The target is small ribosomal subunit protein uS8.

Target sequence: MSTHDPISDLITRIRNAQMRSKSKVSTPGSKMRANVLDVLKAEGYIRGYATVEHPSGRSELEIELKYFDGEPVIREIERVSRPGRRVYASVKNLPRVNNGLGISVLSTPKGIMADHDARDANVGGEVLFTVF

Starting antibody Fv, numbered sequentially along each chain: VH: EVQLQQSGAELVRAGSSVKMSCKASGYTFTDYLMNWVKQRPGQGLEWIGYINTKDGKTKYNEKFKGKTTLTVDKSSSTAYMQLRSLTSEDSAVYFCARTLFPGPANRFTYWGQGTTLTVSS VL: DIQMTQTTSSLSASLGDRVTISCRASQDIYNFLNWYQQKPDGTVKLLIYYASKLQSGVPSRFSGSGSGTDYSLTISNLEQEDIATYFCQQSDSTPLTFGGGTKLEIK

Predicted complex (target, then binder):
Amino acid sequence: MSTHDPISDLITRIRNAQMRSKSKVSTPGSKMRANVLDVLKAEGYIRGYATVEHPSGRSELEIELKYFDGEPVIREIERVSRPGRRVYASVKNLPRVNNGLGISVLSTPKGIMADHDARDANVGGEVLFTVF
Amino acid sequence: EVQLQQSGAELVRAGSSVKMSCKASGYTFTDYLMNWVKQRPGQGLEWIGYINTKDGKTKYNEKFKGKTTLTVDKSSSTAYMQLRSLTSEDSAVYFCARTLFPGPANRFTYWGQGTTLTVSS
Amino acid sequence: DIQMTQTTSSLSASLGDRVTISCRASQDIYNFLNWYQQKPDGTVKLLIYYASKLQSGVPSRFSGSGSGTDYSLTISNLEQEDIATYFCQQSDSTPLTFGGGTKLEIK
């Protein structure tokens, strides 16, 4: 079920599933969630995801988590911008996460993308979360 | 600038041990894994294992368990690899290479220059 | 263990050519595939990570593609400095494994 902050919900589901060493985790289906997962997949933080349609008509995104030697690939995943306090960054003010070894995921006029893609597209946006 | 400086070439007798070093500079040593890779003449690359420089935990390629010991000295930002019971099969160039914790940063972005080991009968 | 195969061990091409080097994994590696260049002096550097992402400082004439078990490295507009051996490497699971390498020579 969508919450007031669906990005925080997604992040929390991923974090909790990895702490319990689960191979998969589900989240309610939505375009925003799928776009975030597309970025995580393209940056290698998850193996992928699939859309699951239920007989009720409800859709879910089933996320395949990635581990290396039993350790989660995602070391940290933290919400930045929240409904009660939005955080934005311009192209020139995009922060580097862990000296460039992590990423910020942004919502921009050109779509949801990683910070390095935002630099290449010369766009700023809302900083949704960081992952490392 | 990130640099990994490896110790010089070694010529050693079969049956002995050798310990080689990889000194890191230009970054926070304890934020990354240090990997070791073997390359025999005319052959490809073999991953030996890694050491987590923060807590000293290691992962070895099963092929190299019993042959190798990986250690670190945090105060000097130096990783070490010891090879024991040397045979001619251990003659190779050995590289250290840095990666982050397993994941999308699990790529060897920086390599040392290599240490040539020659094992004589 | 995931075996990585580069069936072409040696390749000759002319300056300015477009060259493609292939790499096959024994199972799906979910784009966790890196490409490395080893110059004749033995130095190694990362070119491509996550199948298609260009490492910082690498010329744009290098590109990577593929998915599943089949991956390739493409060098467009070949230059003299591209004389090297190219290795693929999977980072999906331990042990990390490398392809056998493809040596590129200029005719």
């Amino acid at each position: 079920m969508s919450t007031h902050d669906p990005i925080s919900d997604l992040i929390t589901r991923i974090r909790n599933a990895q702490m319990r060493s689960k191979s998969k985790v589900s989240t309610p289906g939505s375009k925003m969630r799928a776009n975030v997962l597309d970025v995580l997949k393209a940056e290698g933080y998850i193996r992928g995801y699939a859309t699951v349609e239920h007989p009720s008509g409800r859709s879910e995104l089933e996320i395949e988590l990635k581990y290396f030697d039993g350790e989660p690939v995602i070391r940290e995943i933290e919400r930045v911008s929240r409904p009660g306090r939005r955080v934005y960054a311009s192209v020139k003010n995009l922060p580097r996460v862990n000296n460039g070894l992590g990423i910020s995921v942004l919502s921009t006029p050109k779509g949801i993308m990683a910070d390095h893609d935002a630099r290449d597209a010369n766009v700023g946006g809302e900083v949704l979360f960081t992952v490392f | 600038e990130v640099q990994l400086q490896q110790s010089g070439a070694e010529l050693v007798r079969a049956g002995s041990s050798v310990k080689m070093s990889c000194k890191a500079s230009g970054y926070t040593f304890t934020d990354y894994l240090m990997n070791w890779v073997k390359q025999r003449p005319g052959q490809g690359l073999e991953w030996i294992g890694y050491i987590n420089t923060k807590d000293g935990k290691t992962k070895y390629n099963e092929k190299f368990k019993g042959k190798t010991t990986l250690t670190v000295d945090k105060s000097s930002s130096t990783a070490y690899m010891q090879l024991r019971s040397l045979t001619s099969e251990d003659s190779a160039v050995y590289f250290c290479a840095r990666t982050l914790f397993p994941g999308p940063a699990n790529r060897f972005t920086y390599w040392g220059q290599g240490t040539t080991l020659t094992v004589s009968s | 263990d995931i075996q990585m195969t580069q069936t072409t061990s040696s390749l000759s091409a002319s300056l300015g050519d477009r060259v493609t080097i292939s790499c096959r994994a024994s199972q799906d590696i979910y784009n966790f595939l890196n490409w490395y260049q080893q110059k004749p002096d033995g130095t190694v550097k990362l070119l491509i990570y996550y199948a298609s992402k260009l490492q910082s400082g690498v010329p744009s004439r290098f590109s990577g593609s593929g998915s599943g078990t089949d991956y390739s490295l493409t060098i467009s507009n070949l230059e003299q400095e591209d004389i090297a051996t190219y290795f693929c490497q999977q980072s999906d699971s331990t042990p990390l494994t490398f392809g056998g390498g493809t040596k590129l020579e200029i005719k």

All structures and binding effects described here are computed predictions, not measurements.

The first round swaps VH Thr99 to Ile and VH Phe101 to Tyr, both in CDR-H3, and gives a better predicted binder. Position 99 makes no lasting target contact either way. Phe101 rests against target Glu71, while Tyr101 also packs against Phe68 and hydrogen-bonds to its backbone, plausibly through the added hydroxyl. Its own backbone bonds to target Arg75. The swaps cannot be credited separately, and both enter the parent sequence.

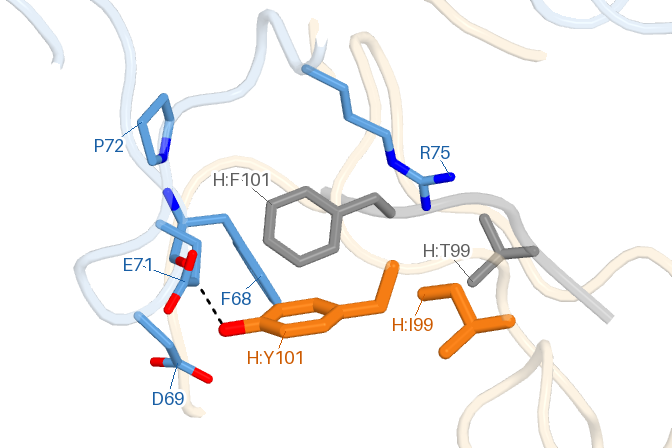
VH Phe101 to Tyr and Thr99 to Ile near target Phe68, Glu71 and Arg75, with old side chains gray, new ones orange and target residues blue. Here and below, any dashes link polar atoms that lie close in one sampled model; the text follows the consensus of the predictions, so the two can differ.

With VH Tyr101 to Lys and VL Asp92 to Glu (CDR-L3), predicted affinity decreases sharply. The swaps remove the aromatic ring beside target Phe68 and lengthen an acid that forms salt bridges with target Arg47 and Lys66. No reliable pose emerges, and either swap could be responsible.

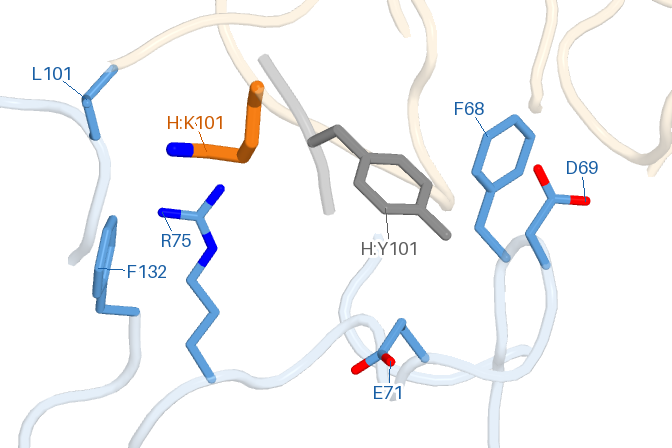
VH Tyr101 to Lys, overlaid on the parent's pose, near target Phe68, Glu71 and Arg75.

Swapping VH Asn106 to Arg in CDR-H3 has a negative predicted effect. Both side chains lie against target Phe68, so the contacts do not explain the loss. The parent sequence stays.

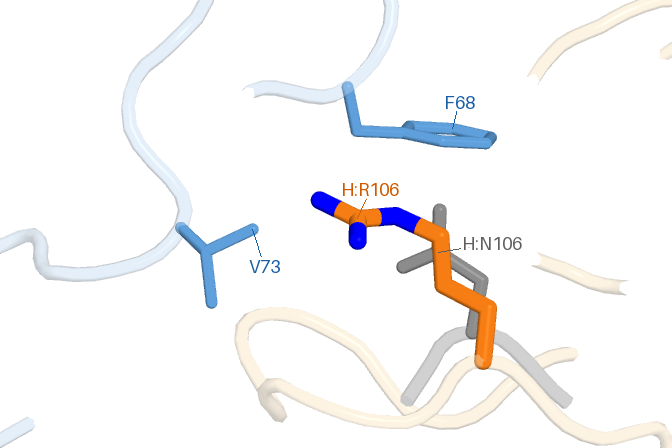
VH Asn106 to Arg beside target Phe68 and Val73.

Next comes VH Pro102 to Lys, also in CDR-H3, and the modelled interface deteriorates greatly. Proline sits against target Glu71 and Arg75, whereas lysine only grazes Gly100 and Gly102. The antibody shifts, gaining contacts with target Arg96 and Glu43 but losing others with Asp69, Leu101 and Phe68. Proline's rigid ring may help hold the loop in shape.

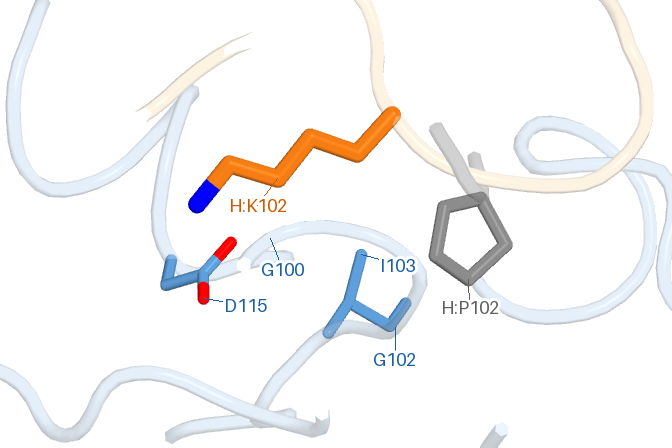
VH Pro102 to Lys, with the parent overlaid on the new pose, near target Gly100 and Gly102.

VL Asp92 to Leu makes a far poorer predicted binder. Leucine cannot reproduce aspartate's salt bridges to target Arg47 and Lys66, and the complex cannot be modelled with confidence. This basic patch seems to need an acidic partner, although the earlier paired Glu swap leaves open whether any acid will do.

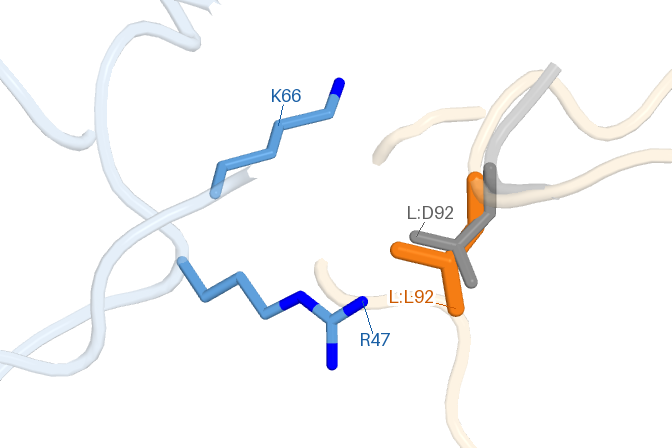
VL Asp92 to Leu beside target Arg47 and Lys66.

When VH Asn106 to Arg is combined with VL Ser91 to Asp in CDR-L3, predicted affinity increases. Ser91 only brushes target Phe68, while Asp91 makes a backbone hydrogen bond to target Lys66. The pose moves, and Arg106 eases away from Phe68. VH Asp31, Lys54 and Tyr101 now reach target Arg96, Asn99 and His116, respectively, as VH Tyr50 loses its bond to Asp69. Since Arg106 alone was unfavorable, Asp91 appears to make the difference, though it may depend on the arginine. Both are carried forward.

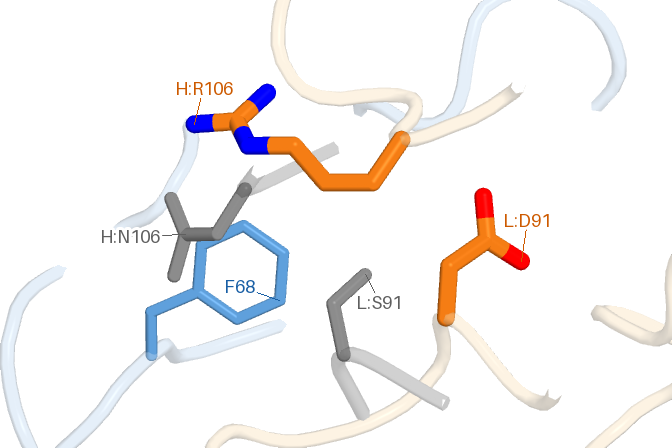
VL Ser91 to Asp and VH Asn106 to Arg around target Phe68.

VH Asp31 to Ser, in CDR-H1, leaves predicted affinity about the same. A salt bridge with target Arg96 gives way to a hydrogen bond with the Asn99 backbone, apparently an even trade. The parent sequence keeps Asp31.

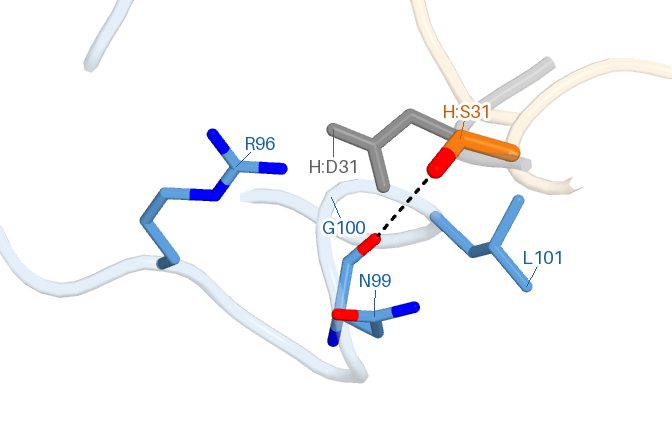
VH Asp31 to Ser near target Arg96 and Asn99.

The modelled interface improves with VL Ser93 to Asp in CDR-L3. Serine makes only glancing contact with target Arg47 and Phe68, but aspartate hydrogen-bonds to the backbone of target Asp69. VL Asp92 also regains a backbone bond to Lys66, while VL Thr94 loses its bond to Asp69. Firmer anchoring along this target loop may explain the gain, and Asp93 joins the parent sequence.

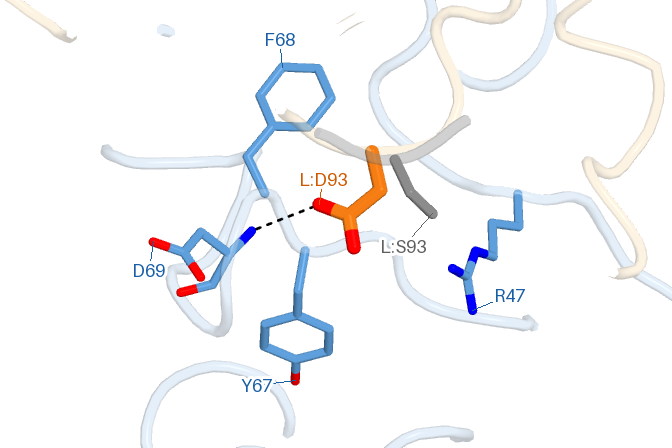
VL Ser93 to Asp near target Arg47, Phe68 and Asp69.

For the neighboring swap, VL Thr94 to Lys, the predicted effect is negative. Lysine keeps threonine's packing against target Phe68 and adds a salt bridge to Asp69. However, VL Asp91 loses its bond to Lys66 and VH Pro104 leaves Phe68. The new charge pair may not repay the disturbance around it.

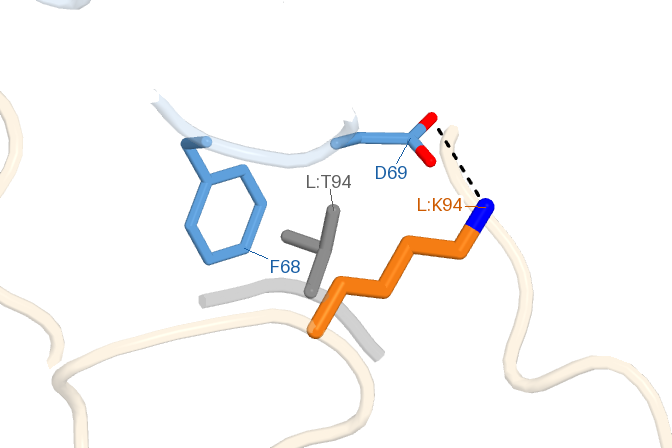
VL Thr94 to Lys beside target Phe68 and Asp69.

Pairing VH Tyr32 to Asn (CDR-H1) with VH Pro102 to Ala yields a poorer predicted binder. Position 32 scarcely reaches target Leu101 in either form. Pro102 covers target Gly100 and Leu101, while alanine keeps only Leu101, and VH contacts with Asn99 and Asp120 disappear. This fits a structural role for the proline, but Asn32 may share the blame.

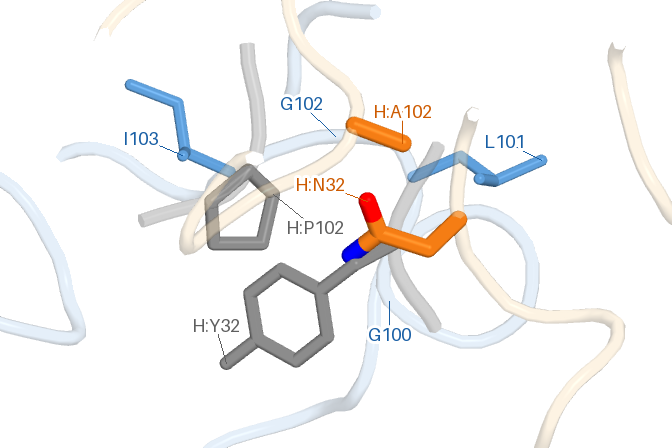
VH Pro102 to Ala and Tyr32 to Asn near target Gly100 and Leu101.

VH Thr109 to Gly, at the base of CDR-H3, increases predicted affinity. Neither residue holds a contact with the target, so the effect is presumably indirect, perhaps from glycine letting the loop settle differently. VH Lys54 gains a hydrogen bond to the target Asn99 backbone and packs against Leu101, and VH Arg106 returns to Phe68. VH Tyr101 and Pro104 let go of Asp120 and Phe68, respectively. Gly109 is kept.

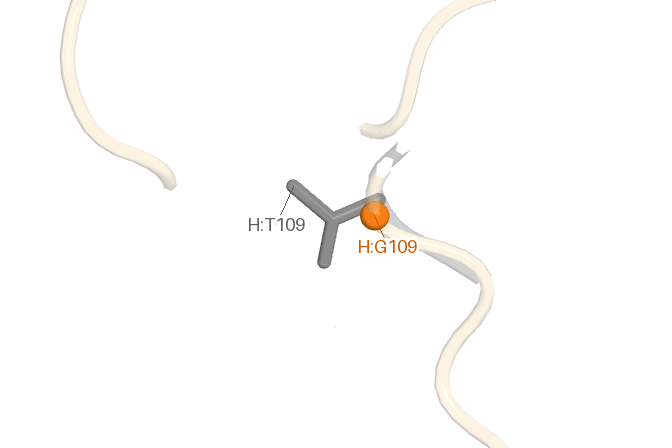
VH Thr109 to Gly, with no target residue close enough to be drawn.

Changing VH Pro104 to Arg, in CDR-H3, decreases predicted affinity. Proline nestles against target Gly44, Tyr45 and Val73. Arginine reaches Phe132 and bonds to the Val73 backbone, but leaves Gly44 and brings its positive charge close to target Arg75. Repulsion is a plausible cost, as are the lost bonds from VH Lys54 to Asn99 and VL Asp92 to Lys66.

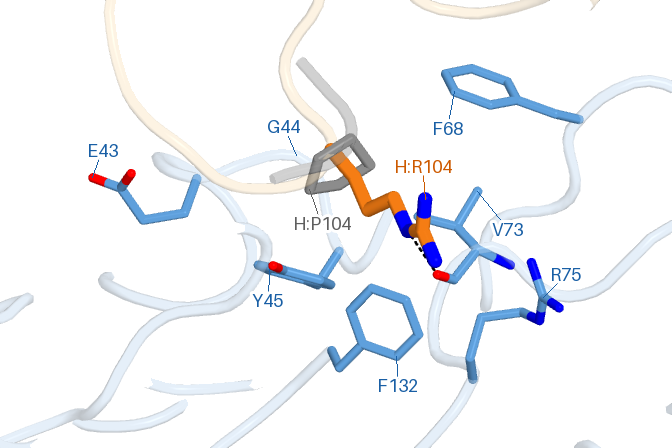
VH Pro104 to Arg among target Gly44, Tyr45, Val73, Arg75 and Phe132.

With VH Thr30 to His (CDR-H1) and VL Tyr30 to Asp (CDR-L1), the modelled interface deteriorates. The VH position stays at the fringe of the site. VL Tyr30 lies against target Arg47 and Glu64 and hydrogen-bonds with Glu64 and Lys41, while aspartate retains only the Arg47 packing. Losing the ring and its hydroxyl is the likelier cause, although neither swap is tested alone.

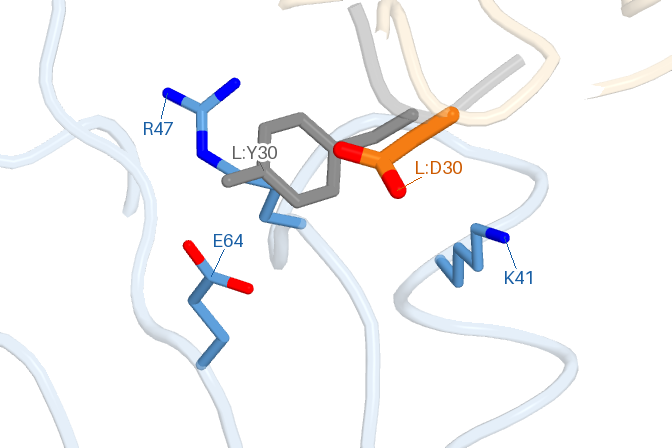
VL Tyr30 to Asp near target Lys41, Arg47 and Glu64.

The predicted effect of VH Asp31 to Tyr together with VL Phe32 to Arg (CDR-L1) is negative. Tyr31 trades the salt bridge with target Arg96 for contact with Asn99, much as serine did without penalty. Phe32 packs against target Gly44, Arg47 and Lys66. Arginine bonds to the target backbone at Lys41, Ile46 and Arg47, but puts a like charge beside Lys66, and VL Tyr30 loses its bond to Glu64. Suspicion falls on Arg32, though the pairing leaves this uncertain.

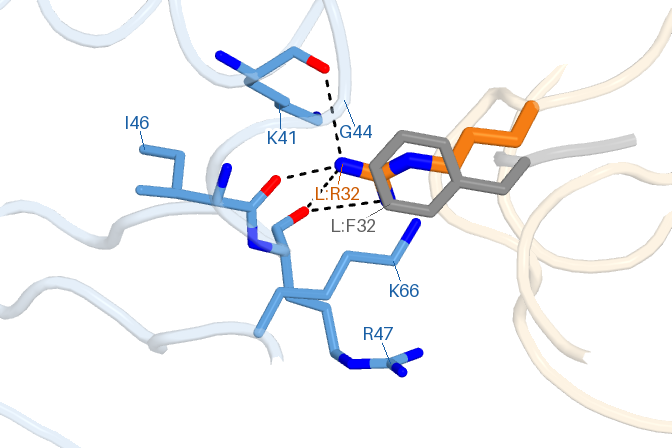
VL Phe32 to Arg among target Lys41, Gly44, Ile46, Arg47 and Lys66.

VL Thr94 to Met is essentially neutral for predicted binding. Methionine rests against target Phe68 as threonine does, while VH contacts with Leu101 and Phe68 slip. Length alone therefore seems not to explain lysine's penalty here. Thr94 stays.

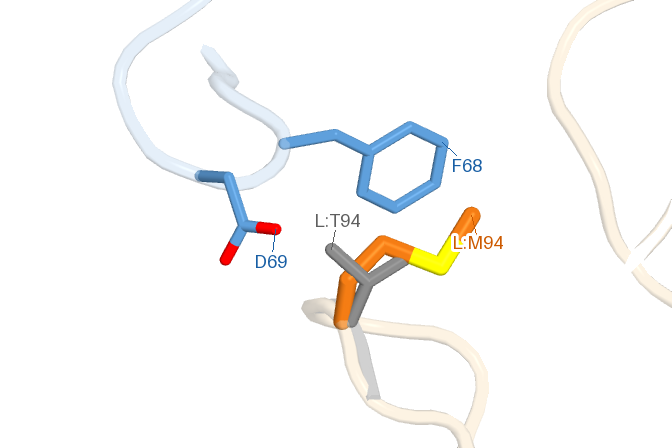
VL Thr94 to Met beside target Phe68 and Asp69.

The best design overall is a far better predicted binder than the starting antibody, with a confidently modelled interface. It carries VH Ile99, Tyr101, Arg106 and Gly109, plus VL Asp91 and Asp93.

Its sequence: VH: EVQLQQSGAELVRAGSSVKMSCKASGYTFTDYLMNWVKQRPGQGLEWIGYINTKDGKTKYNEKFKGKTTLTVDKSSSTAYMQLRSLTSEDSAVYFCARILYPGPARRFGYWGQGTTLTVSS VL: DIQMTQTTSSLSASLGDRVTISCRASQDIYNFLNWYQQKPDGTVKLLIYYASKLQSGVPSRFSGSGSGTDYSLTISNLEQEDIATYFCQQDDDTPLTFGGGTKLEIK

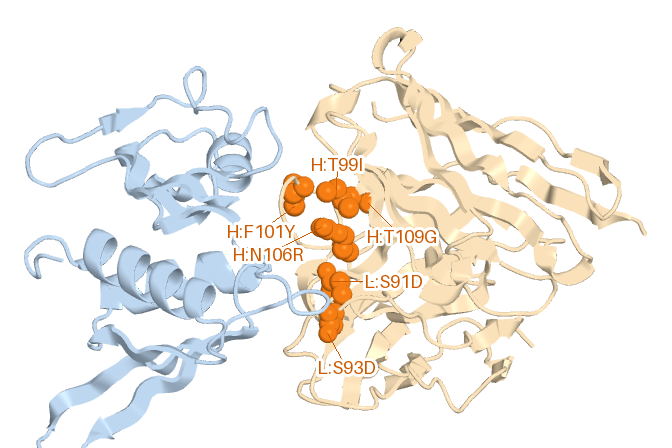
The final complex, with the target pale blue, the antibody pale orange and side chains that differ from the start as orange spheres.

For this target, the predictions favor aspartates at VL 91 to 93, pairing with target Arg47 and hydrogen-bonding along the Lys66 to Asp69 loop. They also appear to favor aromatic rings at VL 30 and 32, against target Arg47, Glu64 and Lys66, and an uncharged side chain at VL 94 beside Phe68.

In CDR-H3, they favor Pro102 against target Gly100 and Leu101, Pro104 against Gly44, Tyr45 and Val73, and Gly109 at the loop's base. Tyr101, near target His116, is supported only in combination with Ile99, and Arg106 only alongside VL Asp91. VH 31 tolerates either Asp or Ser.

The predictions argue against removing the acid at VL 92, replacing the CDR-H3 prolines, or placing positive charge near target Arg75 and probably Lys66. They also caution against a new salt bridge or hydrogen bond that comes at the expense of existing contacts.